A binder for this site on the YgiT-type zinc finger domain-containing protein from Paenibacillus faced a mixed chemical problem. The surface is mostly helical, with leucine, isoleucine and tryptophan side chains set among acids and arginines. Covering nonpolar groups is generally favorable, but stripping water from the charges beside them costs energy unless they get a suitable partner.

Target sequence: MYNEGQLHQTCRCGGEMIIHMHTLIYKGKVKITNVPVFMCQSCFQYKPHPAVKNDLSRLIQELGGNPKRSRFSFTEHNEWASVVNDTFNDNGGRVEVLEQAVQQALSERIDLLLDLFRIASEAADKKWMEELEDRLLRLVPHTVSRIV

Starting minibinder, 73 residues: NNMTDEEREAERRAAAERLFNYGKRRYPGLSERLLRRLRPFLFYLTRVATEDYSEEELESIVDAYIELLLAAQ

Folding the sequences together gives this model.
């Protein structure tokens, strides 16, 4: 598996693919900003990062074949993308440094979401609890610190 | 017709600042350490809270969060 917070991979051409925040234009009408993609530094192929591929596909299906003109951030639709985007904007630079910064940011966001979940639970806000759980599910698979 | 992403983000930042000032007024004497934790929480809260939440409901969430932080010390 190649999606445990890794921000690089080997391209089919043999080059190195590095994460990039991409603006996707769907049907010439919808600009979806901040989409995490792998971009090859040698051949410049792009593909969605595995952590966001399913959510991006679902979003495109929901937009349909004749969407209204709009512009929004993909970070509103995938919590992992939100964390990576914030970290990328704060750091930018070498992949090794960004990997560590992303792991720290993931841990902090998970703690924040757990605090919000406790508050939502005390308020018996089931809708908000479900939204917070969905956000957590996008983060937990990408953490490396699971000490038993 | 619709607000731009930049205008929406500016409103979220303004809301987070109002809530931060509310927290400081309601809990005078919060440590700098707790204030550093409060600010990113409020920034995130304004993005994930439902549009149905009133300012008073958001203030209640701030109260609950600050009390959670104080209890954890």
């Amino acid at each position: 598996m190649y999606n445990e917070g890794q921000l690089h991979q080997t391209c089919r051409c043999g080059g190195e693919m590095i994460i990039h925040m991409h603006t996707l234009i769907y049907k010439g009408k919808v600009k979806i900003t901040n989409v995490p993609v792998f971009m090859c530094q040698s051949c410049f192929q792009y593909k969605p990062h595995p952590a966001v591929k399913n959510d991006l596909s679902r979003l495109i299906q929901e937009l349909g074949g004749n969407p209204k003109r709009s512009r929004f951030s993909f970070t509103e639709h995938n919590e992992w993308a939100s964390v990576v985007n914030d970290t990328f904007n704060d750091n930018g630079g070498r992949v090794e440094v960004l990997e560590q910064a992303v792991q720290q940011a993931l841990s902090e966001r998970i703690d924040l979401l757990l605090d919000l979940f406790r508050i939502a639970s005390e308020a018996a806000d089931k809708k908000w609890m479900e939204e917070l759980e969905d956000r957590l599910l996008r983060l937990v698979p990408h953490t490396v610190s699971r000490i038993v | 017709n619709n607000m731009t992403d930049e205008e929406r983000e500016a409103e979220r930042r303004a809301a987070a600042e109002r809530l931060f000032n509310y927290g400081k007024r309601r809990y005078p004497g919060l440590s700098e350490r707790l204030l550093r934790r409060l600010r990113p929480f409020l920034f995130y809260l304004t993005r994930v809270a439902t549009e149905d939440y009133s300012e008073e409901e958001l203030e209640s969430i701030v109260d609950a969060y600050i009390e959670l932080l104080l209890a954890a010390q």

Nothing here was measured; the structures and outcomes are all computed predictions. Each trial made one substitution in the parent, meaning the best design up to that point, and a substitution was carried forward only if it improved on that parent.

## Trial 1: F43→K

F43→K was predicted to strengthen binding, and this variant became the parent. Neither side chain at this helix 2 position held a steady contact with the target. Elsewhere, binder R47 gained a hydrogen bond to target S82, and binder Y65 lost its packing against target I119. Lysine may suit an exposed position better than phenylalanine, but no direct contact explained the gain.

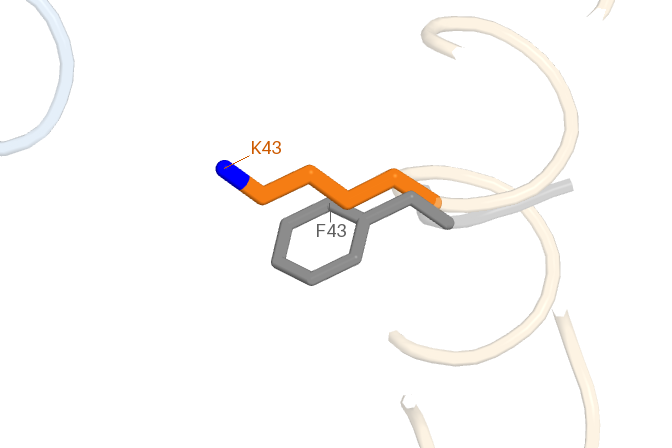
F43→K, with the old side chain in gray and the new in orange; target residues, blue in these close-ups, are too distant to appear here. Only one of the repeated predictions is pictured each time, with dashes for its possible hydrogen bonds; some don't hold up in repeat predictions, and the text doesn't count them.

## Trial 2: F41→Y

The bottom line on F41→Y was much poorer predicted binding. In the parent, this helix 2 phenylalanine lay against target L112 and L116. The variant could not be placed reliably, so its contacts were unknown. Tyrosine adds only a hydroxyl, which suggests that this nonpolar patch had little tolerance for extra polarity or length.

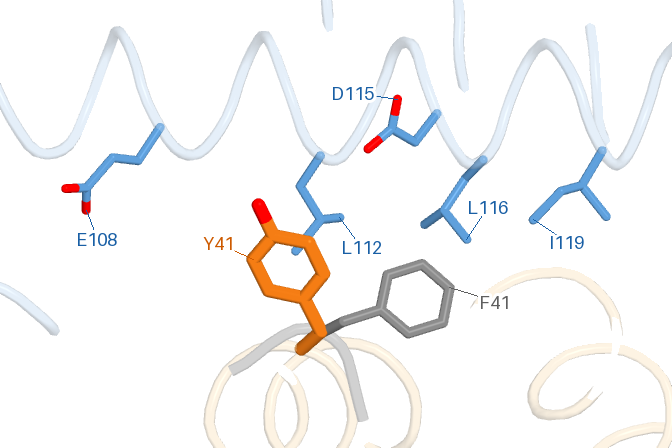
F41→Y with target E108, L112, D115, L116 and I119.

## Trial 3: Y65→R

For Y65→R, the predicted outcome was a loss of affinity. The tyrosine, on helix 3, had rested against target D115. Arginine might look like a natural partner for an aspartate, but there was no trustworthy pose to support a salt bridge. The ring may have provided packing that a flexible, charged chain could not.

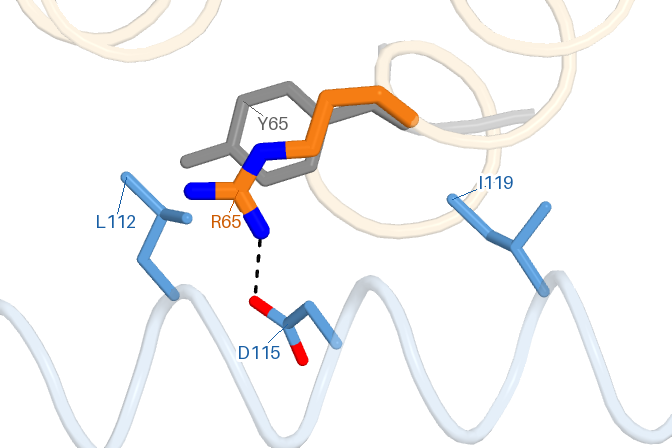
Y65→R with target L112, D115 and I119.

## Trial 4: L45→F

With L45→F, the complex was predicted to form about as readily, so leucine stayed. On helix 2 it had packed against target W128, whereas phenylalanine only grazed target L116 and W128. Binder I61 also lost contact with target I119. The larger nonpolar side chain apparently bought no better fit.

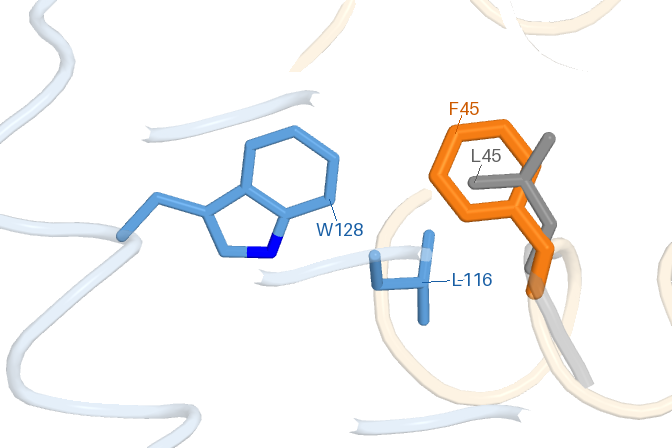
L45→F beside target L116 and W128.

## Trial 5: A64→W

Predicted affinity after A64→W was sharply reduced. The helix 3 alanine had sat against target I119, and the tryptophan variant had no dependable placement. Where a methyl group already reaches the target, an indole probably needs more room than the interface offers.

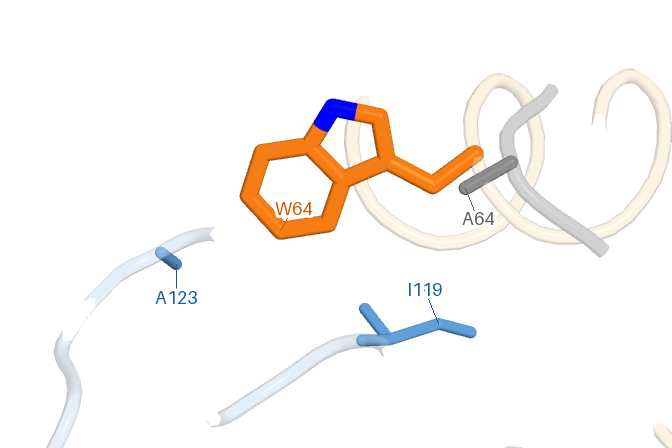
A64→W with target I119 and A123.

## Trial 6: L68→Y

With L68→Y, affinity was expected to decrease. This helix 3 leucine had contacted target D115 and I119, while tyrosine leaned on target R118 instead. Binder Y65 regained target I119, but binder R47 lost its hydrogen bond to target S82. The ring seems to have shifted the contacts into a less favorable arrangement overall.

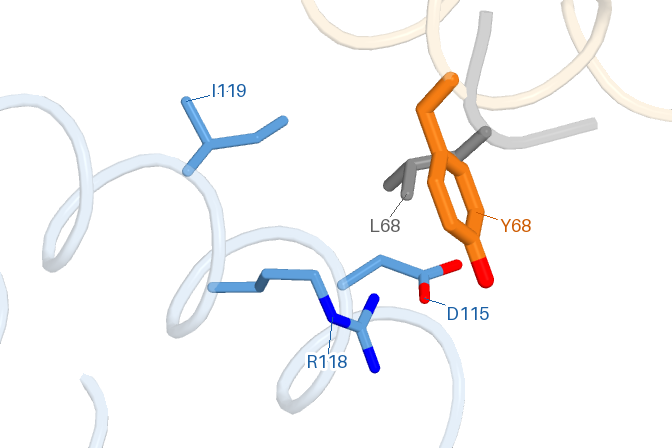
L68→Y with target D115, R118 and I119.

## Trial 7: A64→I

A64→I weakened predicted binding. Isoleucine kept this helix 3 position against target I119, and binder F41 now reached that residue too, but binder L68 lost target D115. As with tryptophan, bulk was a plausible problem, since a branched side chain can disturb the spacing between helices while preserving its own contact.

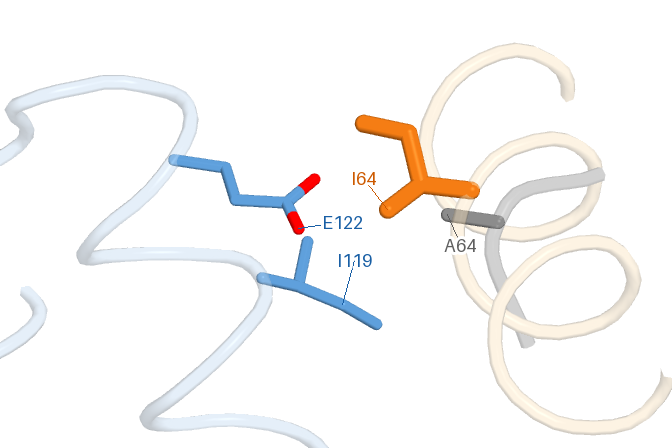
A64→I beside target I119 and E122.

## Trial 8: F41→Q

F41→Q came down to far poorer predicted binding. The helix 2 ring had covered target L112 and L116, and no reliable pose emerged with glutamine. Taken with the tyrosine result, this suggested that polar groups were unwelcome against these leucines, whether or not the ring was kept.

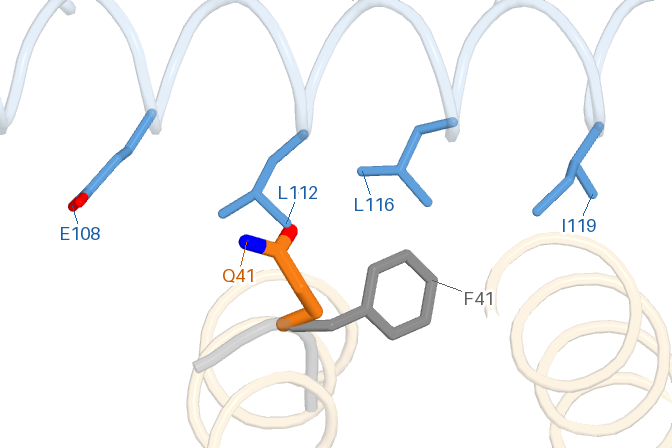
F41→Q, with the variant laid onto the parent's pose, near target E108, L112, L116 and I119.

## Trial 9: Y44→L

The prediction for Y44→L was a large gain of affinity, and the substitution joined K43 in the parent. The helix 2 tyrosine had hydrogen-bonded to target E79 and packed against it, as well as target R109, L113 and L116. Leucine gave up E79, kept the others and added target L112. Binder F41 also reached target I119, although binder E9 came near the like-charged target E76. A better fit among the target's leucines seems to have outweighed both the lost hydrogen bond and that repulsion.

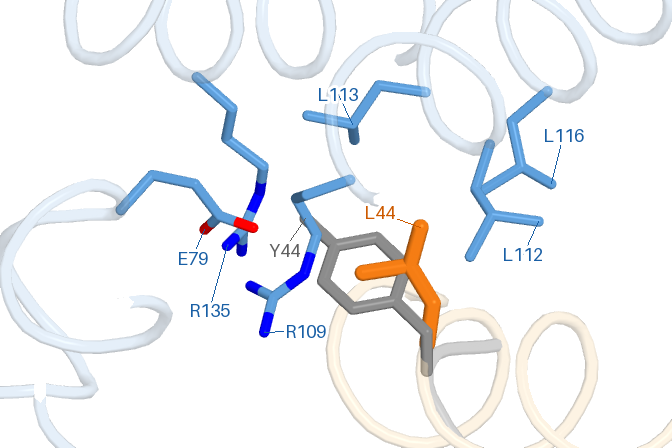
Y44→L among target E79, R109, L112, L113, L116 and R135.

## Trial 10: Y53→F

After Y53→F, the complex was predicted to form more readily, and this variant took over as parent. Removing the hydroxyl cost this loop residue its hydrogen bond to target D125, but the ring stayed against target W128. Binder V48 gained packing with target L132, while binder R47 lost a salt bridge to target D86 and binder L68 lost target D115. Exposed polar contacts compete with water, so they may have been worth less than the adjusted nonpolar packing.

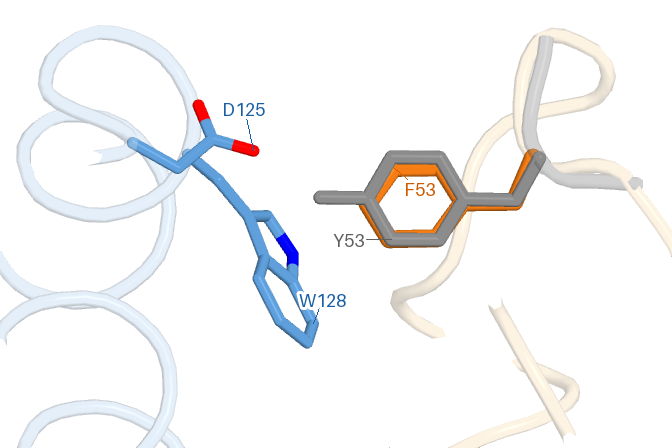
Y53→F with target D125 and W128.

## Trial 11: R12→Y

Computed affinity after R12→Y was reduced. The helix 1 arginine had formed a salt bridge with target E76, which tyrosine only brushed. Binder R8 picked up that bridge, binder E9 moved away from the same acid, and binder L68 regained target D115, but binder D5 lost its hydrogen bond to the backbone of target S73. The replacement bridge apparently did not make up for the original arrangement.

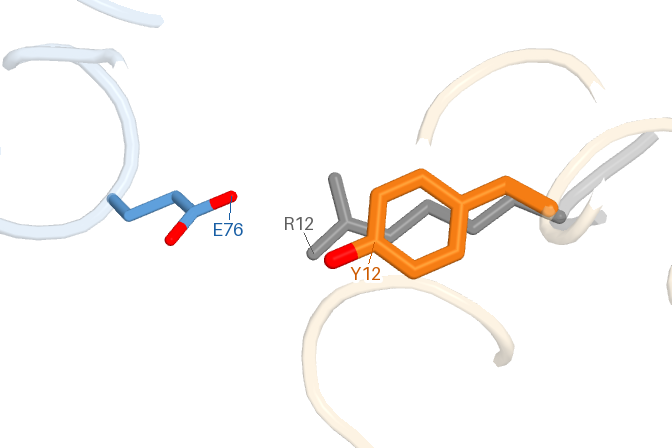
R12→Y beside target E76.

## Trial 12: Y65→R

With Y65→R in the current parent, affinity was expected to fall steeply. The helix 3 tyrosine had still been lying against target D115, and the arginine variant again could not be positioned with confidence. Losses in both backgrounds suggested that the ring's packing mattered more here than a complementary charge.

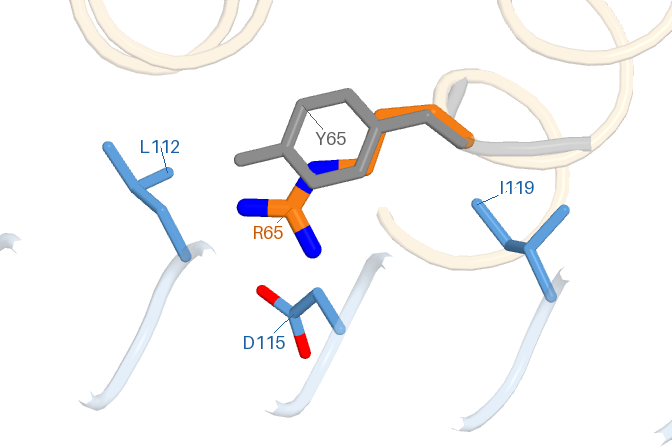
Y65→R, with the variant laid onto the parent's pose, near target L112, D115 and I119.

## Trial 13: D5→H

D5→H left predicted binding essentially unchanged and was not kept. On helix 1, aspartate had hydrogen-bonded to the backbone of target S73; histidine packed against that serine and hydrogen-bonded to target E76. Binder R8 and R47 gained salt bridges to target E76 and D86, respectively, and binder V48 reached target W128. The contacts did not explain why these additions brought no benefit.

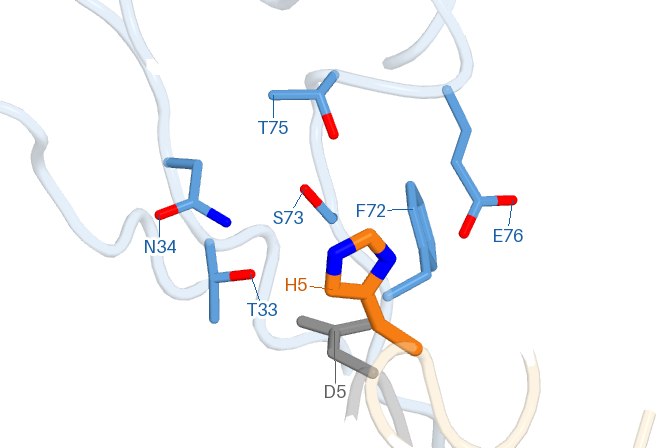
D5→H with target T33, N34, F72, S73, T75 and E76.

## Trial 14: D5→E

The bottom line on D5→E was that predicted binding was about the same, so aspartate remained. The longer acid traded the backbone hydrogen bond at target S73 for packing there, a hydrogen bond to target T33 and a salt bridge with target R71. This end of helix 1 seemed to accept several polar arrangements of similar value.

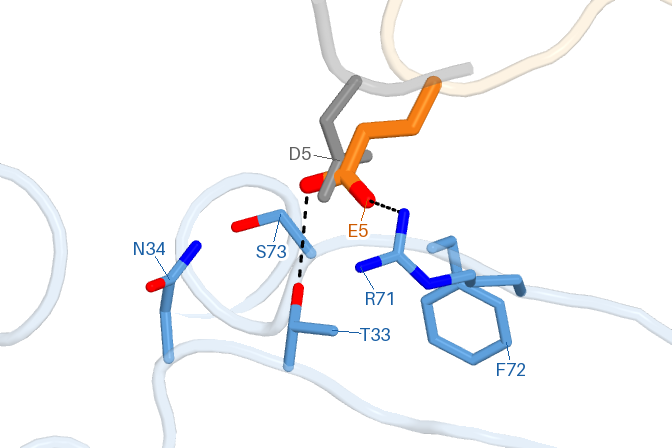
D5→E with target T33, N34, R71, F72 and S73.

## Trial 15: R12→W

For R12→W, the predicted outcome was a large loss of affinity. The salt bridge from helix 1 to target E76 disappeared, tryptophan found no stable partner, and the binder adopted a different pose. Both aromatic replacements had now fared worse, consistent with arginine's charge helping to hold this helix in place.

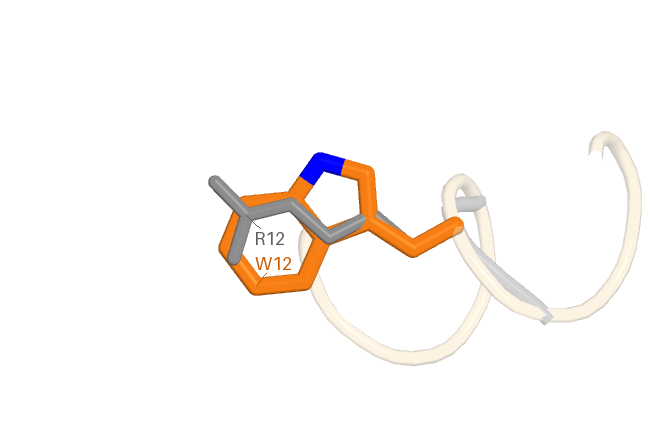
R12→W, with the parent laid onto the new pose and no target residue near enough to be drawn.

## Trial 16: I61→L

With I61→L, the complex was predicted to form far less readily. The helix 3 isoleucine had spanned target I119 and W128, but leucine kept only W128, and binder V48 lost target L132. These side chains are isomers of similar hydrophobicity, so the position of the branch probably determined the fit.

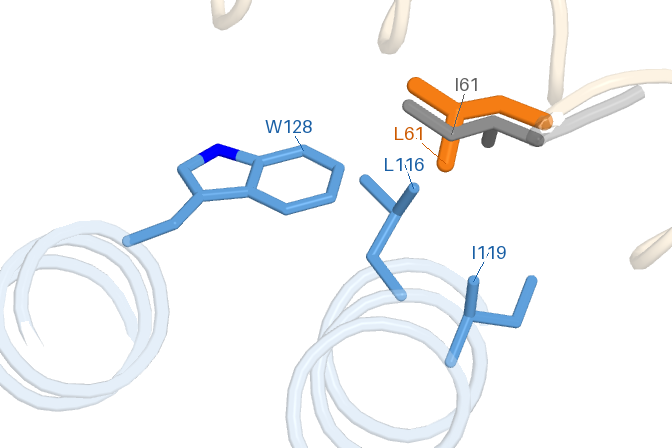
I61→L among target L116, I119 and W128.

## Trial 17: V48→N

Modelled affinity after V48→N was lower. The helix 2 valine had packed against target L132 and R135, whereas asparagine only skimmed target E131 and R135. Binder R47 replaced binder K43 as the salt-bridge partner of target D86, and binder D52 approached the like-charged target E131. Binder D5 lost its bond to the target S73 backbone, while binder E9 moved away from target E76. Lost nonpolar packing was a likely cause, though the wider rearrangement may have contributed.

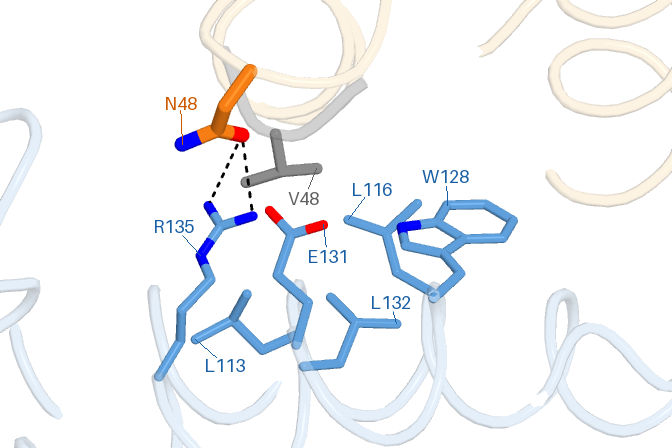
V48→N with target L113, L116, W128, E131, L132 and R135.

## Trial 18: A64→F

With A64→F, affinity was expected to drop sharply. Phenylalanine kept the alanine's contact with target I119 and added target E122, so the contacts alone did not explain the loss. Every larger residue tried at this helix 3 position had fared worse, the aromatics most of all, which pointed to limited space.

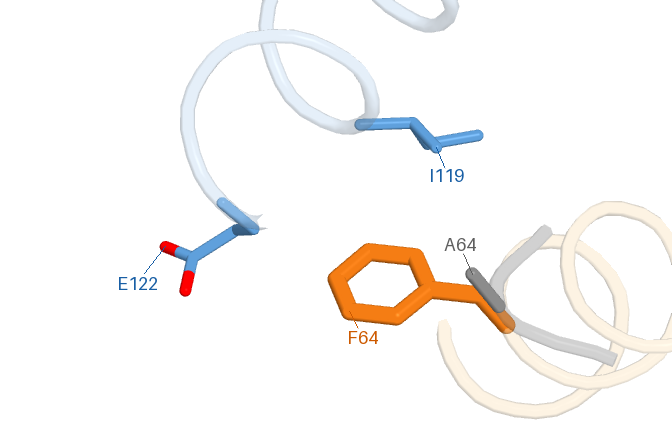
A64→F beside target I119 and E122.

## Trial 19: L68→M

L68→M left predicted binding about where it was, and leucine was retained. In this parent, the helix 3 leucine rested on target R118; methionine also reached target D115 and I119. Binder D5 and R47 gained salt bridges to target R71 and D86, respectively. The flexible chain may have fitted more easily than tyrosine's rigid ring, but its extra contacts gave no clear advantage.

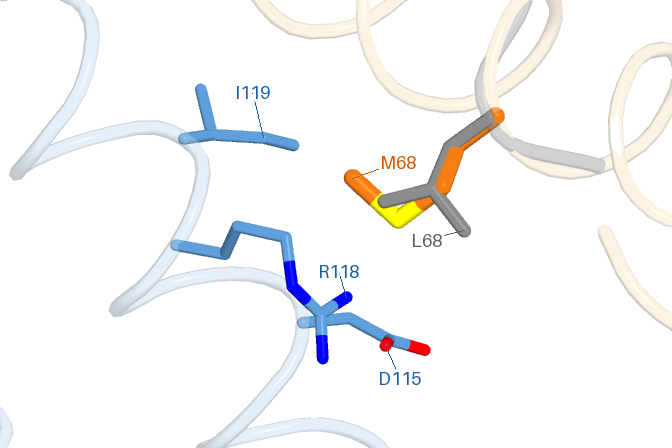
L68→M with target D115, R118 and I119.

## What the predictions favored

The best design carried F43→K, Y44→L and Y53→F, and was predicted to bind far better than the start, with a confidently modelled interface.

Its sequence: NNMTDEEREAERRAAAERLFNYGKRRYPGLSERLLRRLRPFLKLLTRVATEDFSEEELESIVDAYIELLLAAQ

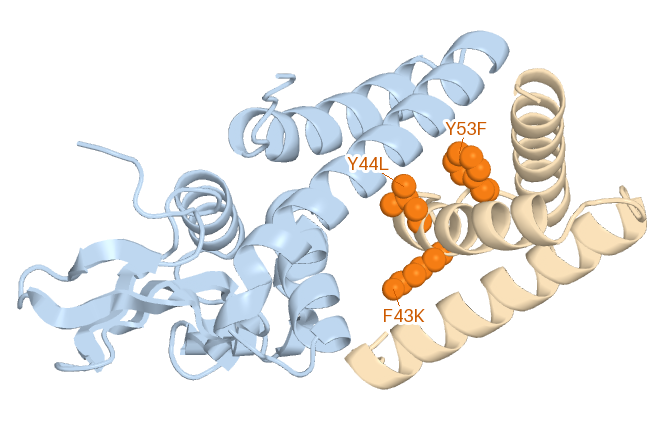
The whole final complex, with the target in pale blue, the binder in pale orange and the side chains that differ from the start as orange spheres.

The predictions favored a closely fitted nonpolar core. Binder F41 and L44 together covered target L112, L113, L116 and I119. Binder L45, F53 and I61 gathered around target W128, with I61 also reaching target I119, and binder V48 lay against target L132 and R135. Leucine at binder position 44 and phenylalanine at 53 were each preferred to a hydrogen-bonding tyrosine. Shape appeared to matter on helix 3, where the best choices were isoleucine at 61, a small alanine at 64 and tyrosine at 65, with either leucine or methionine at 68.

Around that core, the predictions favored positive side chains near the target's acids: binder R12 paired with target E76, K43 with target D86, and the untested R47 with target E79. Binder position 5 was more forgiving, accepting aspartate, glutamate or histidine.

The things to avoid in the binder were polar groups at 41 and 48, leucine at 61, added bulk at 64, arginine at 65, tyrosine at 68 and aromatics at 12. Extra contacts alone were a poor guide to predicted affinity, which favored nonpolar side chains of matching size and shape at the center and complementary charges at the rim.